# Designing a minibinder for a fungal NAD(P)-binding protein

A tyrosine on one of the target's helices offers a binder two kinds of contact: an aromatic ring to lean on and a hydroxyl to hydrogen-bond with. It lies among loops in an NAD(P)-binding protein from Mycena citricolor.

Target sequence: MTTTIQSFVVTGANQGLGFHTVHQIAQKPQTLVFLGARRISAAQEAIASLASDIHPTSAVLPVYMDLTKEETVKDAAVFVAAALKERGLSGLDALVNNAGIPTGTDLAIFATNVVGTLAVKNAFRPLLKQGGRIVNVSSLLGSQTLNQARPRVVPVAIYTTYAASKAALNNLVLQWAFEEEEAKSGIRVMALCPGHTTTAANAFSEHGAPPEETCKIIVDSAMGTPENGAFVDVKGATIPW

Starting 69-residue minibinder: SKFSSGSKNTAAQLLEIFQEFLNEVEEKFPDADDDDMTNAFELGLEYMVETAEKGEPVTVESIMKYVSS

Backbone model:
Amino acid sequence: MTTTIQSFVVTGANQGLGFHTVHQIAQKPQTLVFLGARRISAAQEAIASLASDIHPTSAVLPVYMDLTKEETVKDAAVFVAAALKERGLSGLDALVNNAGIPTGTDLAIFATNVVGTLAVKNAFRPLLKQGGRIVNVSSLLGSQTLNQARPRVVPVAIYTTYAASKAALNNLVLQWAFEEEEAKSGIRVMALCPGHTTTAANAFSEHGAPPEETCKIIVDSAMGTPENGAFVDVKGATIPW
Amino acid sequence: SKFSSGSKNTAAQLLEIFQEFLNEVEEKFPDADDDDMTNAFELGLEYMVETAEKGEPVTVESIMKYVSS
Repeated sequence: MTTTIQSFVVTGANQGLGFHTVHQIAQKPQTLVFLGARRISAAQEAIASLASDIHPTSAVLPVYMDLTKEETVKDAAVFVAAALKERGLSGLDALVNNAGIPTGTDLAIFATNVVGTLAVKNAFRPLLKQGGRIVNVSSLLGSQTLNQARPRVVPVAIYTTYAASKAALNNLVLQWAFEEEEAKSGIRVMALCPGHTTTAANAFSEHGAPPEETCKIIVDSAMGTPENGAFVDVKGATIPW
Repeated sequence: SKFSSGSKNTAAQLLEIFQEFLNEVEEKFPDADDDDMTNAFELGLEYMVETAEKGEPVTVESIMKYVSS
């Protein structure tokens, strides 16, 4: 019986939503998950922490990726291509763009959330199989519709640059979805907002859901057939652009 | 619209409070990664909006309590 390994790249995956996304995918049989992190030691530590709790037919490999350094992203794509070839795999089933930062200088926020994410997509797109997925972790703050409706009871300066960066990502997602439609590749490109998550490392707020729950929309999108060009919340409901 | 008359914070105070909140998250949680900081950021913002709508005061302590409870 021929069995097919499904393969995944997840950026920003050494902790938080990305880590739990990798974990849940690797708990399923016949998966190969590339755990991306901006420090290789962080990726190695994350993999060690989940090693006894993944499916015996699945594997997780560390990948160094600093979204602010395009060279590391290109090198990561070369590594992943080689690892796929070594295992007789024809390509990636999904790319999960999870890495992002909420604060910093305007340049740093855009360098990671927009330019770096574009660099990842460009480097890995040639590795995606027909019918693959590109899943992009965005935010409600990227919705111009919701931002217009938001009560102005706090200064918008708190979130101006972050919100702008996620709106830019949302537009990239639409453009990429149209490119794949024109190419007739079957590749589905979508954005999502994972909502609030209580992380294991920091036990943030009872008002967030556990990462095991909030990462499900990411896992389901990466492993399933999301609507091309969609922007959805944790329950799969449409968020207005 | 405008800040409600029941609010105890000015716009400048809210900006300063939010920045101090983020600094405190980084200090108290030195292992926090970008996902942790994004979660803290969005939860903290949600709290500030809800609290300001009720006309209640916002402090670094109240945001931290909400976010890290």

All structures and outcomes here are computed, not measured in an experiment. Each variant makes replacements in the best binder so far, called the reference, and is compared with it.

## 1. S1->D and S68->L

Problem: Terminal S1 grazes target R152, and S68 in helix 3 grazes target A203. Do an acid and a leucine help?

Solution: The pair is predicted to be neutral and is not kept. L68 reaches target F204, apparently to little effect, while D1 finds no lasting partner.

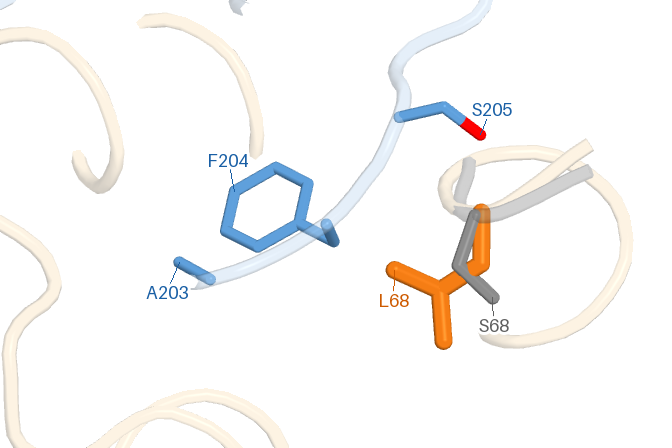
S68->L near target A203, F204 and S205, with the old side chain gray, the new one orange and target residues blue. The close-ups each come from a single predicted structure, whose polar contacts are dashed; the discussion ignores those that don't recur across predictions.

## 2. A11->D and V49->Q

Problem: A11 in helix 1 brushes target P155, and V49 in helix 2 rests on target V153 and V154. What do polar replacements do?

Solution: The modelled interaction gets stronger, and both enter the reference. D11 settles against target P155, while Q49 meets target R150 and hydrogen-bonds to the P151 backbone. Glutamine's reach and amide may suit this loop, though either replacement could be responsible.

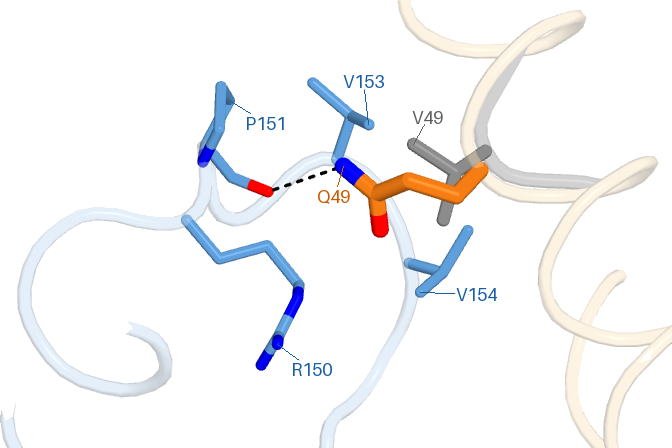
V49->Q beside target R150, P151, V153 and V154.

## 3. L14->D and M37->W

Problem: L14 in helix 1 covers target V154 and P155, and M37 in helix 2 touches target P102. How do charge and bulk fare?

Solution: The variant ranks far worse, and the binder cannot be placed reliably. A carboxylate against nonpolar residues, crowding by tryptophan, or both could be the cause.

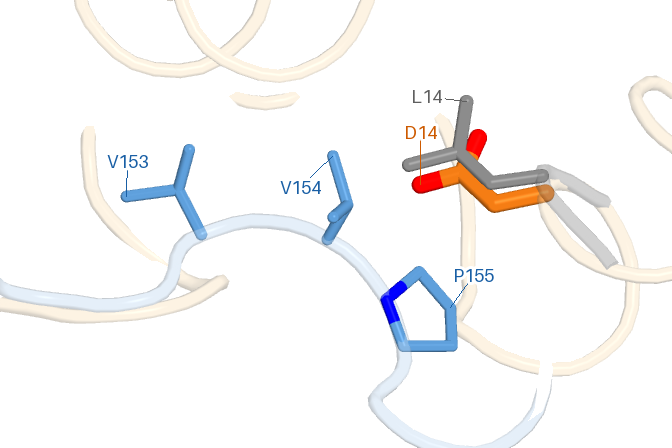
L14->D with target V153, V154 and P155.

## 4. L15->F, F18->T and S69->D

Problem: In helix 1, L15 contacts target P155, A157 and I158, and F18 shares I158. Terminal S69 makes a backbone hydrogen bond with target E206. What follows from replacing all three?

Solution: The combination is predicted to be damaging. F15 and T18 touch only target I158, D69 merely skims target H207, and binder L45 leaves target L141. Reduced nonpolar packing is a plausible cause.

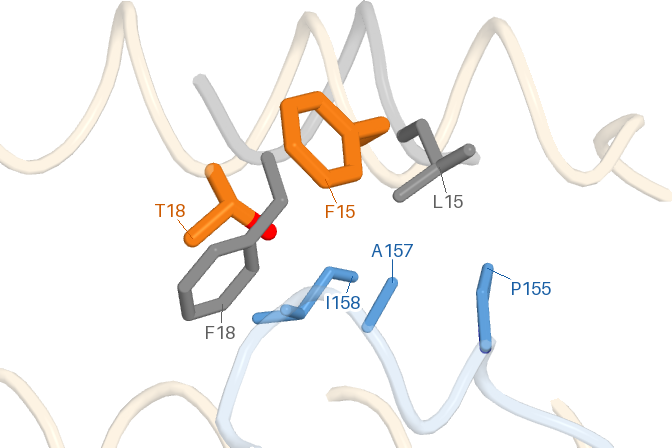
L15->F and F18->T facing target P155, A157 and I158.

## 5. F41->M

Problem: F41 in helix 2 nestles among target P102, T103, Y159 and Y162, the tyrosine introduced above. Can methionine stand in?

Solution: The modelled interaction gets weaker. M41 keeps target P102 and Y162 but loses T103 and Y159, suggesting that a flexible chain fills this pocket less well than a ring.

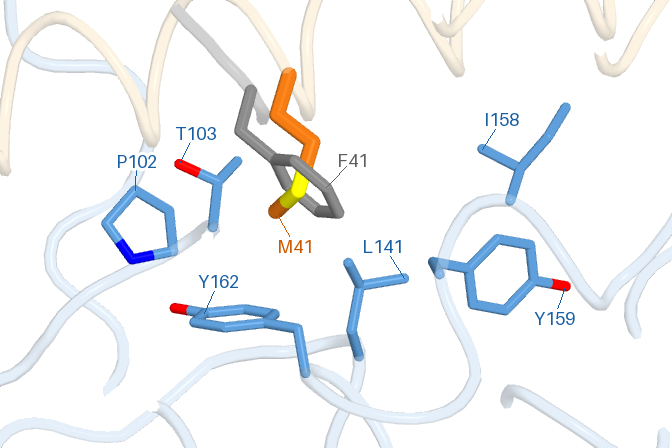
F41->M among target P102, T103, Y159 and Y162.

## 6. S68->F

Problem: Binder S68 makes only glancing contact with target A203 and F204. What does an aromatic ring change?

Solution: It is predicted to be advantageous and joins the reference. F68 lies against target A201 and N202, although binder A40 and V67 lose target F204. The flat ring may fit a surface that leucine did not engage.

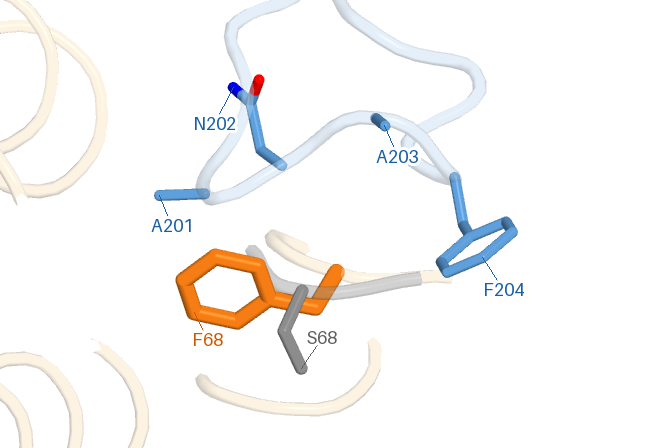
S68->F alongside target A201, N202, A203 and F204.

## 7. E53->I and V67->A

Problem: E53 in helix 2 leans on target P151 and V153, and the backbone of V67 in helix 3 hydrogen-bonds to target S205. How does this pair compare?

Solution: It ranks worse. I53 retains the same partners, while A67 loses steady contact. Loosening helix 3 may outweigh contacts gained elsewhere, but neither replacement is isolated.

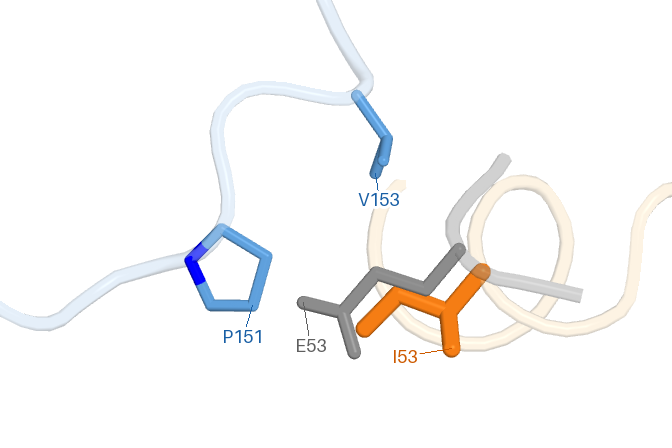
E53->I next to target P151 and V153.

## 8. E42->H and E46->T

Problem: In helix 2, E42 hydrogen-bonds to target S139 and Y162, and E46 to target H196. Can other polar residues serve?

Solution: Together they are predicted to be deleterious. T46 still bonds to target H196 and H42 to target S139, but the hydrogen bond to Y162 disappears. A carboxylate probably bridges the hydroxyls better than histidine does.

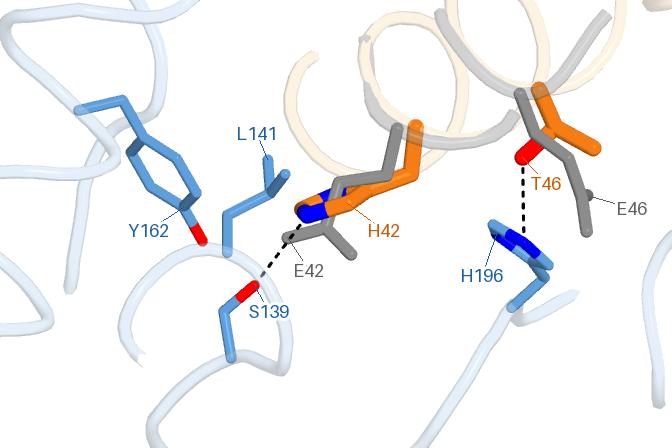
E42->H and E46->T with target S139, Y162 and H196.

## 9. F41->L

Problem: Binder F41 contacts target P102, T103, Y159 and Y162. Does a branched hydrophobic residue suit this pocket?

Solution: Leucine ranks worse, keeping only target Y162. As with methionine, hydrophobicity seems insufficient without the ring's breadth.

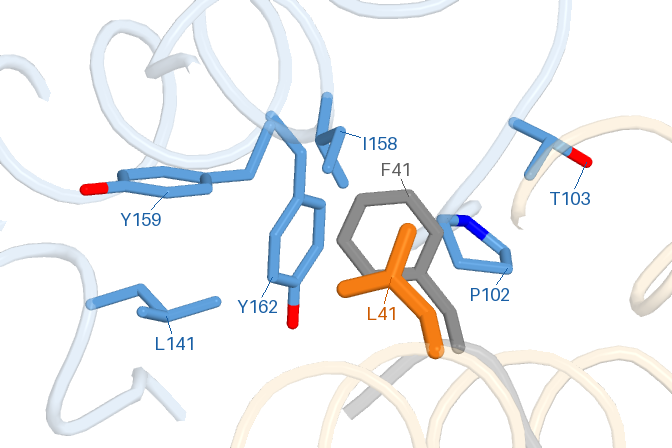
F41->L among target P102, T103, Y159 and Y162.

## 10. N39->M and L45->F

Problem: In helix 2, N39 hydrogen-bonds to the target's T197 backbone, and L45 touches target L141 and Y159. What do larger nonpolar residues bring?

Solution: They are predicted to be tolerated, leaving the reference unchanged. M39 rests on target T197 and F204, and F45 adds target R150 and V154. Extra packing may simply offset the lost hydrogen bond.

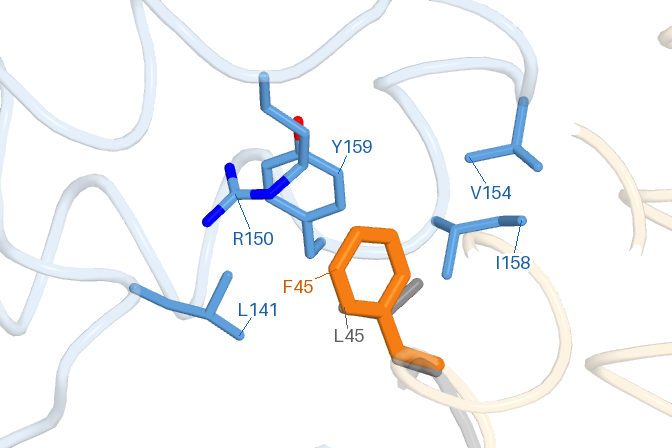
L45->F amid target L141, R150, V154 and Y159.

## 11. S69->G

Problem: The binder's last residue now skims target F204, S205 and E206. Does its side chain matter?

Solution: Removing it is predicted to be neutral, and the reference stays. G69 has no stable contact, but serine probably contributed little.

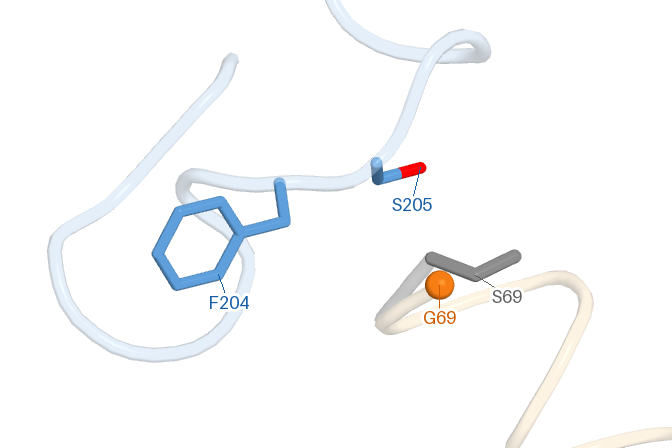
S69->G near target F204 and S205.

## 12. L43->T and E53->W

Problem: In helix 2, L43 meets target H196 and H207, and E53 meets target P151 and V153. What if one shrinks and the other grows?

Solution: The modelled interaction weakens. T43 only grazes target G208, and although W53 keeps its partners, binder Q49 exchanges target R150 and P151 for V154. Losing either the histidine packing or the glutamine's hydrogen bond could account for this.

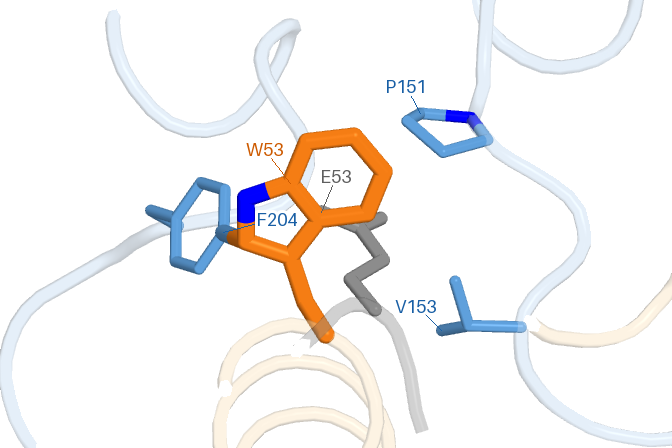
E53->W with target P151, V153 and F204.

## 13. F41->W and L45->M

Problem: Binder F41 occupies the pocket by target Y159 and Y162, while L45, a turn away, touches target L141 and Y159. How does a larger ring with a flexible neighbour fare?

Solution: The pair is predicted to be severely damaging, with no dependable binding arrangement. Tryptophan may overfill the pocket, though methionine could contribute.

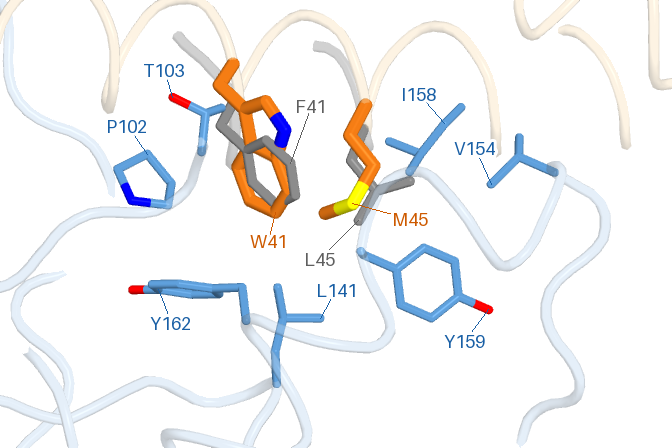
F41->W and L45->M around target P102, L141, Y159 and Y162.

## 14. E42->N and F68->E

Problem: Binder E42 bridges target S139 and Y162, and binder F68 covers target A201 and N202. What do a short amide and an acid do here?

Solution: The variant ranks worse. N42 only brushes target L141 and H196, probably too short to form the bridge, and E68 has no steady partner. Both losses may matter.

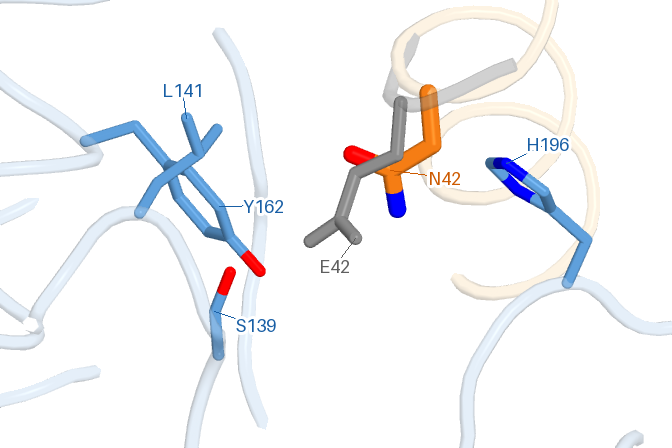
E42->N near target S139, L141, Y162 and H196.

## 15. D35->S and L43->M

Problem: Early in helix 2, D35 touches target G16 and hydrogen-bonds to the L17 backbone. Binder L43 rests on target H196 and H207. How do serine and methionine compare?

Solution: The pair is predicted to be beneficial and is carried forward. S35 preserves the hydrogen bond and M43 the histidine packing, so the contacts do not explain the gain.

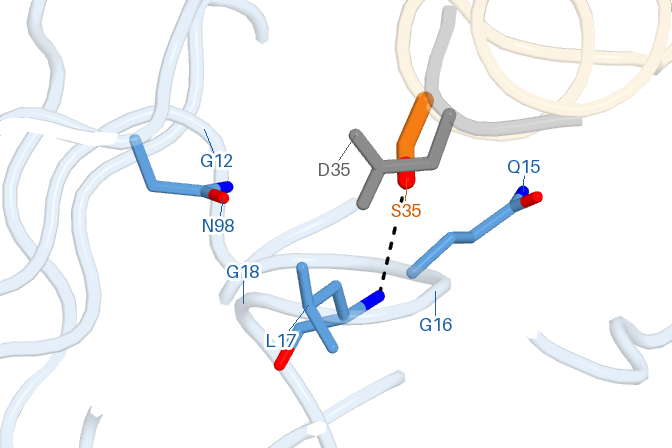
D35->S beside target Q15, G16, L17 and N98.

## 16. N39->S, E46->Y and S69->G

Problem: Binder N39 hydrogen-bonds to the target's T197 backbone and E46 to target H196, while S69 skims target F204, S205 and E206. What is the combined effect?

Solution: The variant ranks better and becomes the reference. S39 keeps its bond and adds one to target N202, as does the binder's V67 backbone, although binder S35 loses its bond to target L17. Y46 lies against target H196, and G69 stays free. The new bonds may explain the gain, but no replacement earns sole credit.

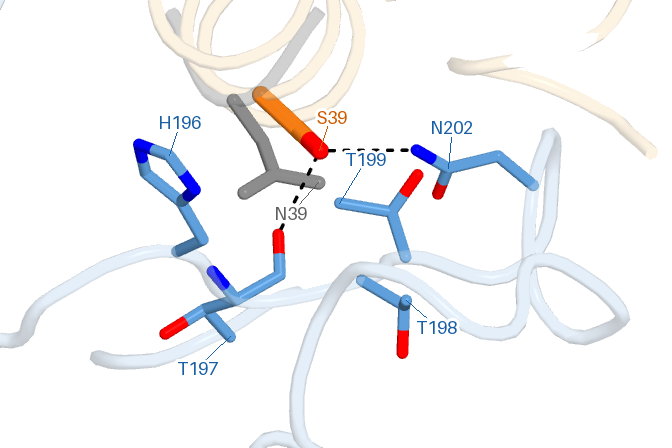
N39->S with target H196, T197, T199 and N202.

## 17. D11->V and E53->D

Problem: Binder D11 sits against target P155, and E53 against target P151 and V153. What happens with a valine and a shorter acid?

Solution: The modelled interaction gets much weaker. V11 still meets target P155, while D53 scarcely reaches its former partners. Shortening may matter, but the contacts do not fully explain so large a drop.

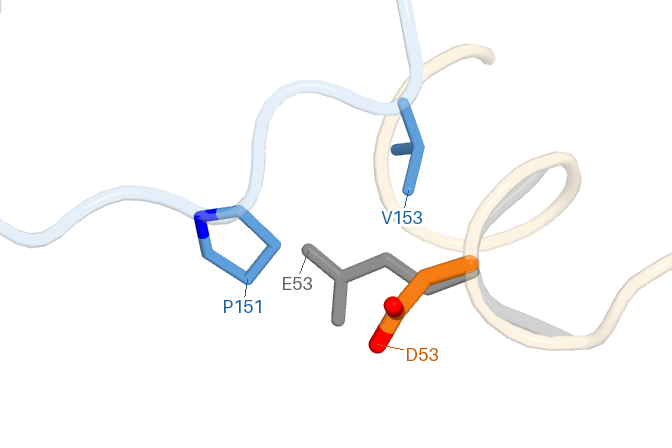
E53->D facing target P151 and V153.

## 18. Y46->T

Problem: Binder Y46 leans on target H196. Is its ring needed?

Solution: Threonine is predicted to be tolerated, and the reference keeps tyrosine. T46 both touches and hydrogen-bonds to target H196, which may compensate for its smaller surface.

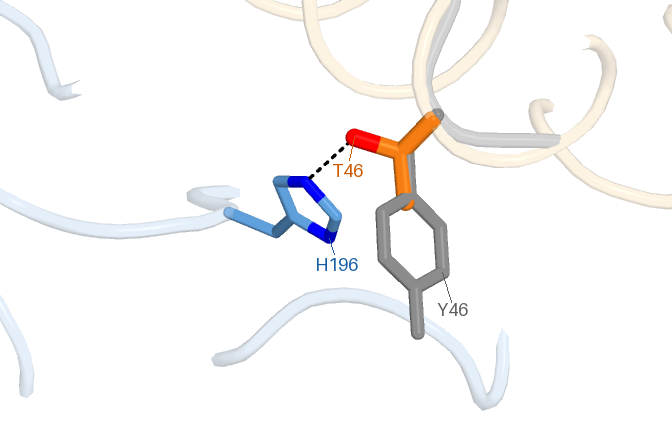
Y46->T beside target H196.

## The final design and what the target wants

The best design is variant 16: SKFSSGSKNTDAQLLEIFQEFLNEVEEKFPDADDSDMTSAFEMGLYYMQETAEKGEPVTVESIMKYVFG

It ranks far better than the start and has a confidently predicted interface. It carries A11->D, D35->S, N39->S, L43->M, E46->Y, V49->Q, S68->F and S69->G.

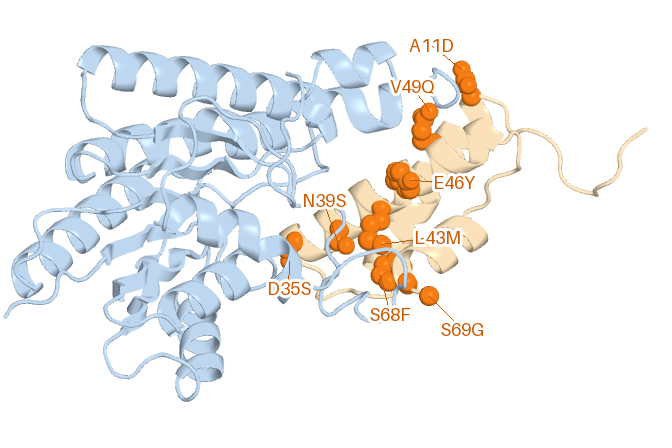
The whole final complex, with the target pale blue, the binder pale orange and side chains that differ from the start as orange spheres.

The predictions favor an interface built on binder helix 2, with phenylalanine at 41 against target Y159 and Y162, and glutamate at 42 bridging target S139 and Y162. Helix 3 benefits from phenylalanine at 68, against target A201 and N202. Both phenylalanines are supported by single replacements.

Combined replacements suggest, less certainly, keeping binder positions 14, 15, 18 and 43 hydrophobic, with serines at 35 and 39, aspartate at 11, and the long polar side chains Q49 and E53 along the target loop around P151. Binder position 45 appears to accept leucine or phenylalanine, 46 accepts tyrosine or threonine, and the termini seem to matter little.

The predictions disfavor aliphatic residues at binder position 41. They also caution, through combined replacements only, against tryptophan at 37 or 41, charge at 14 or 68, and replacing the glutamates at 42 and 53.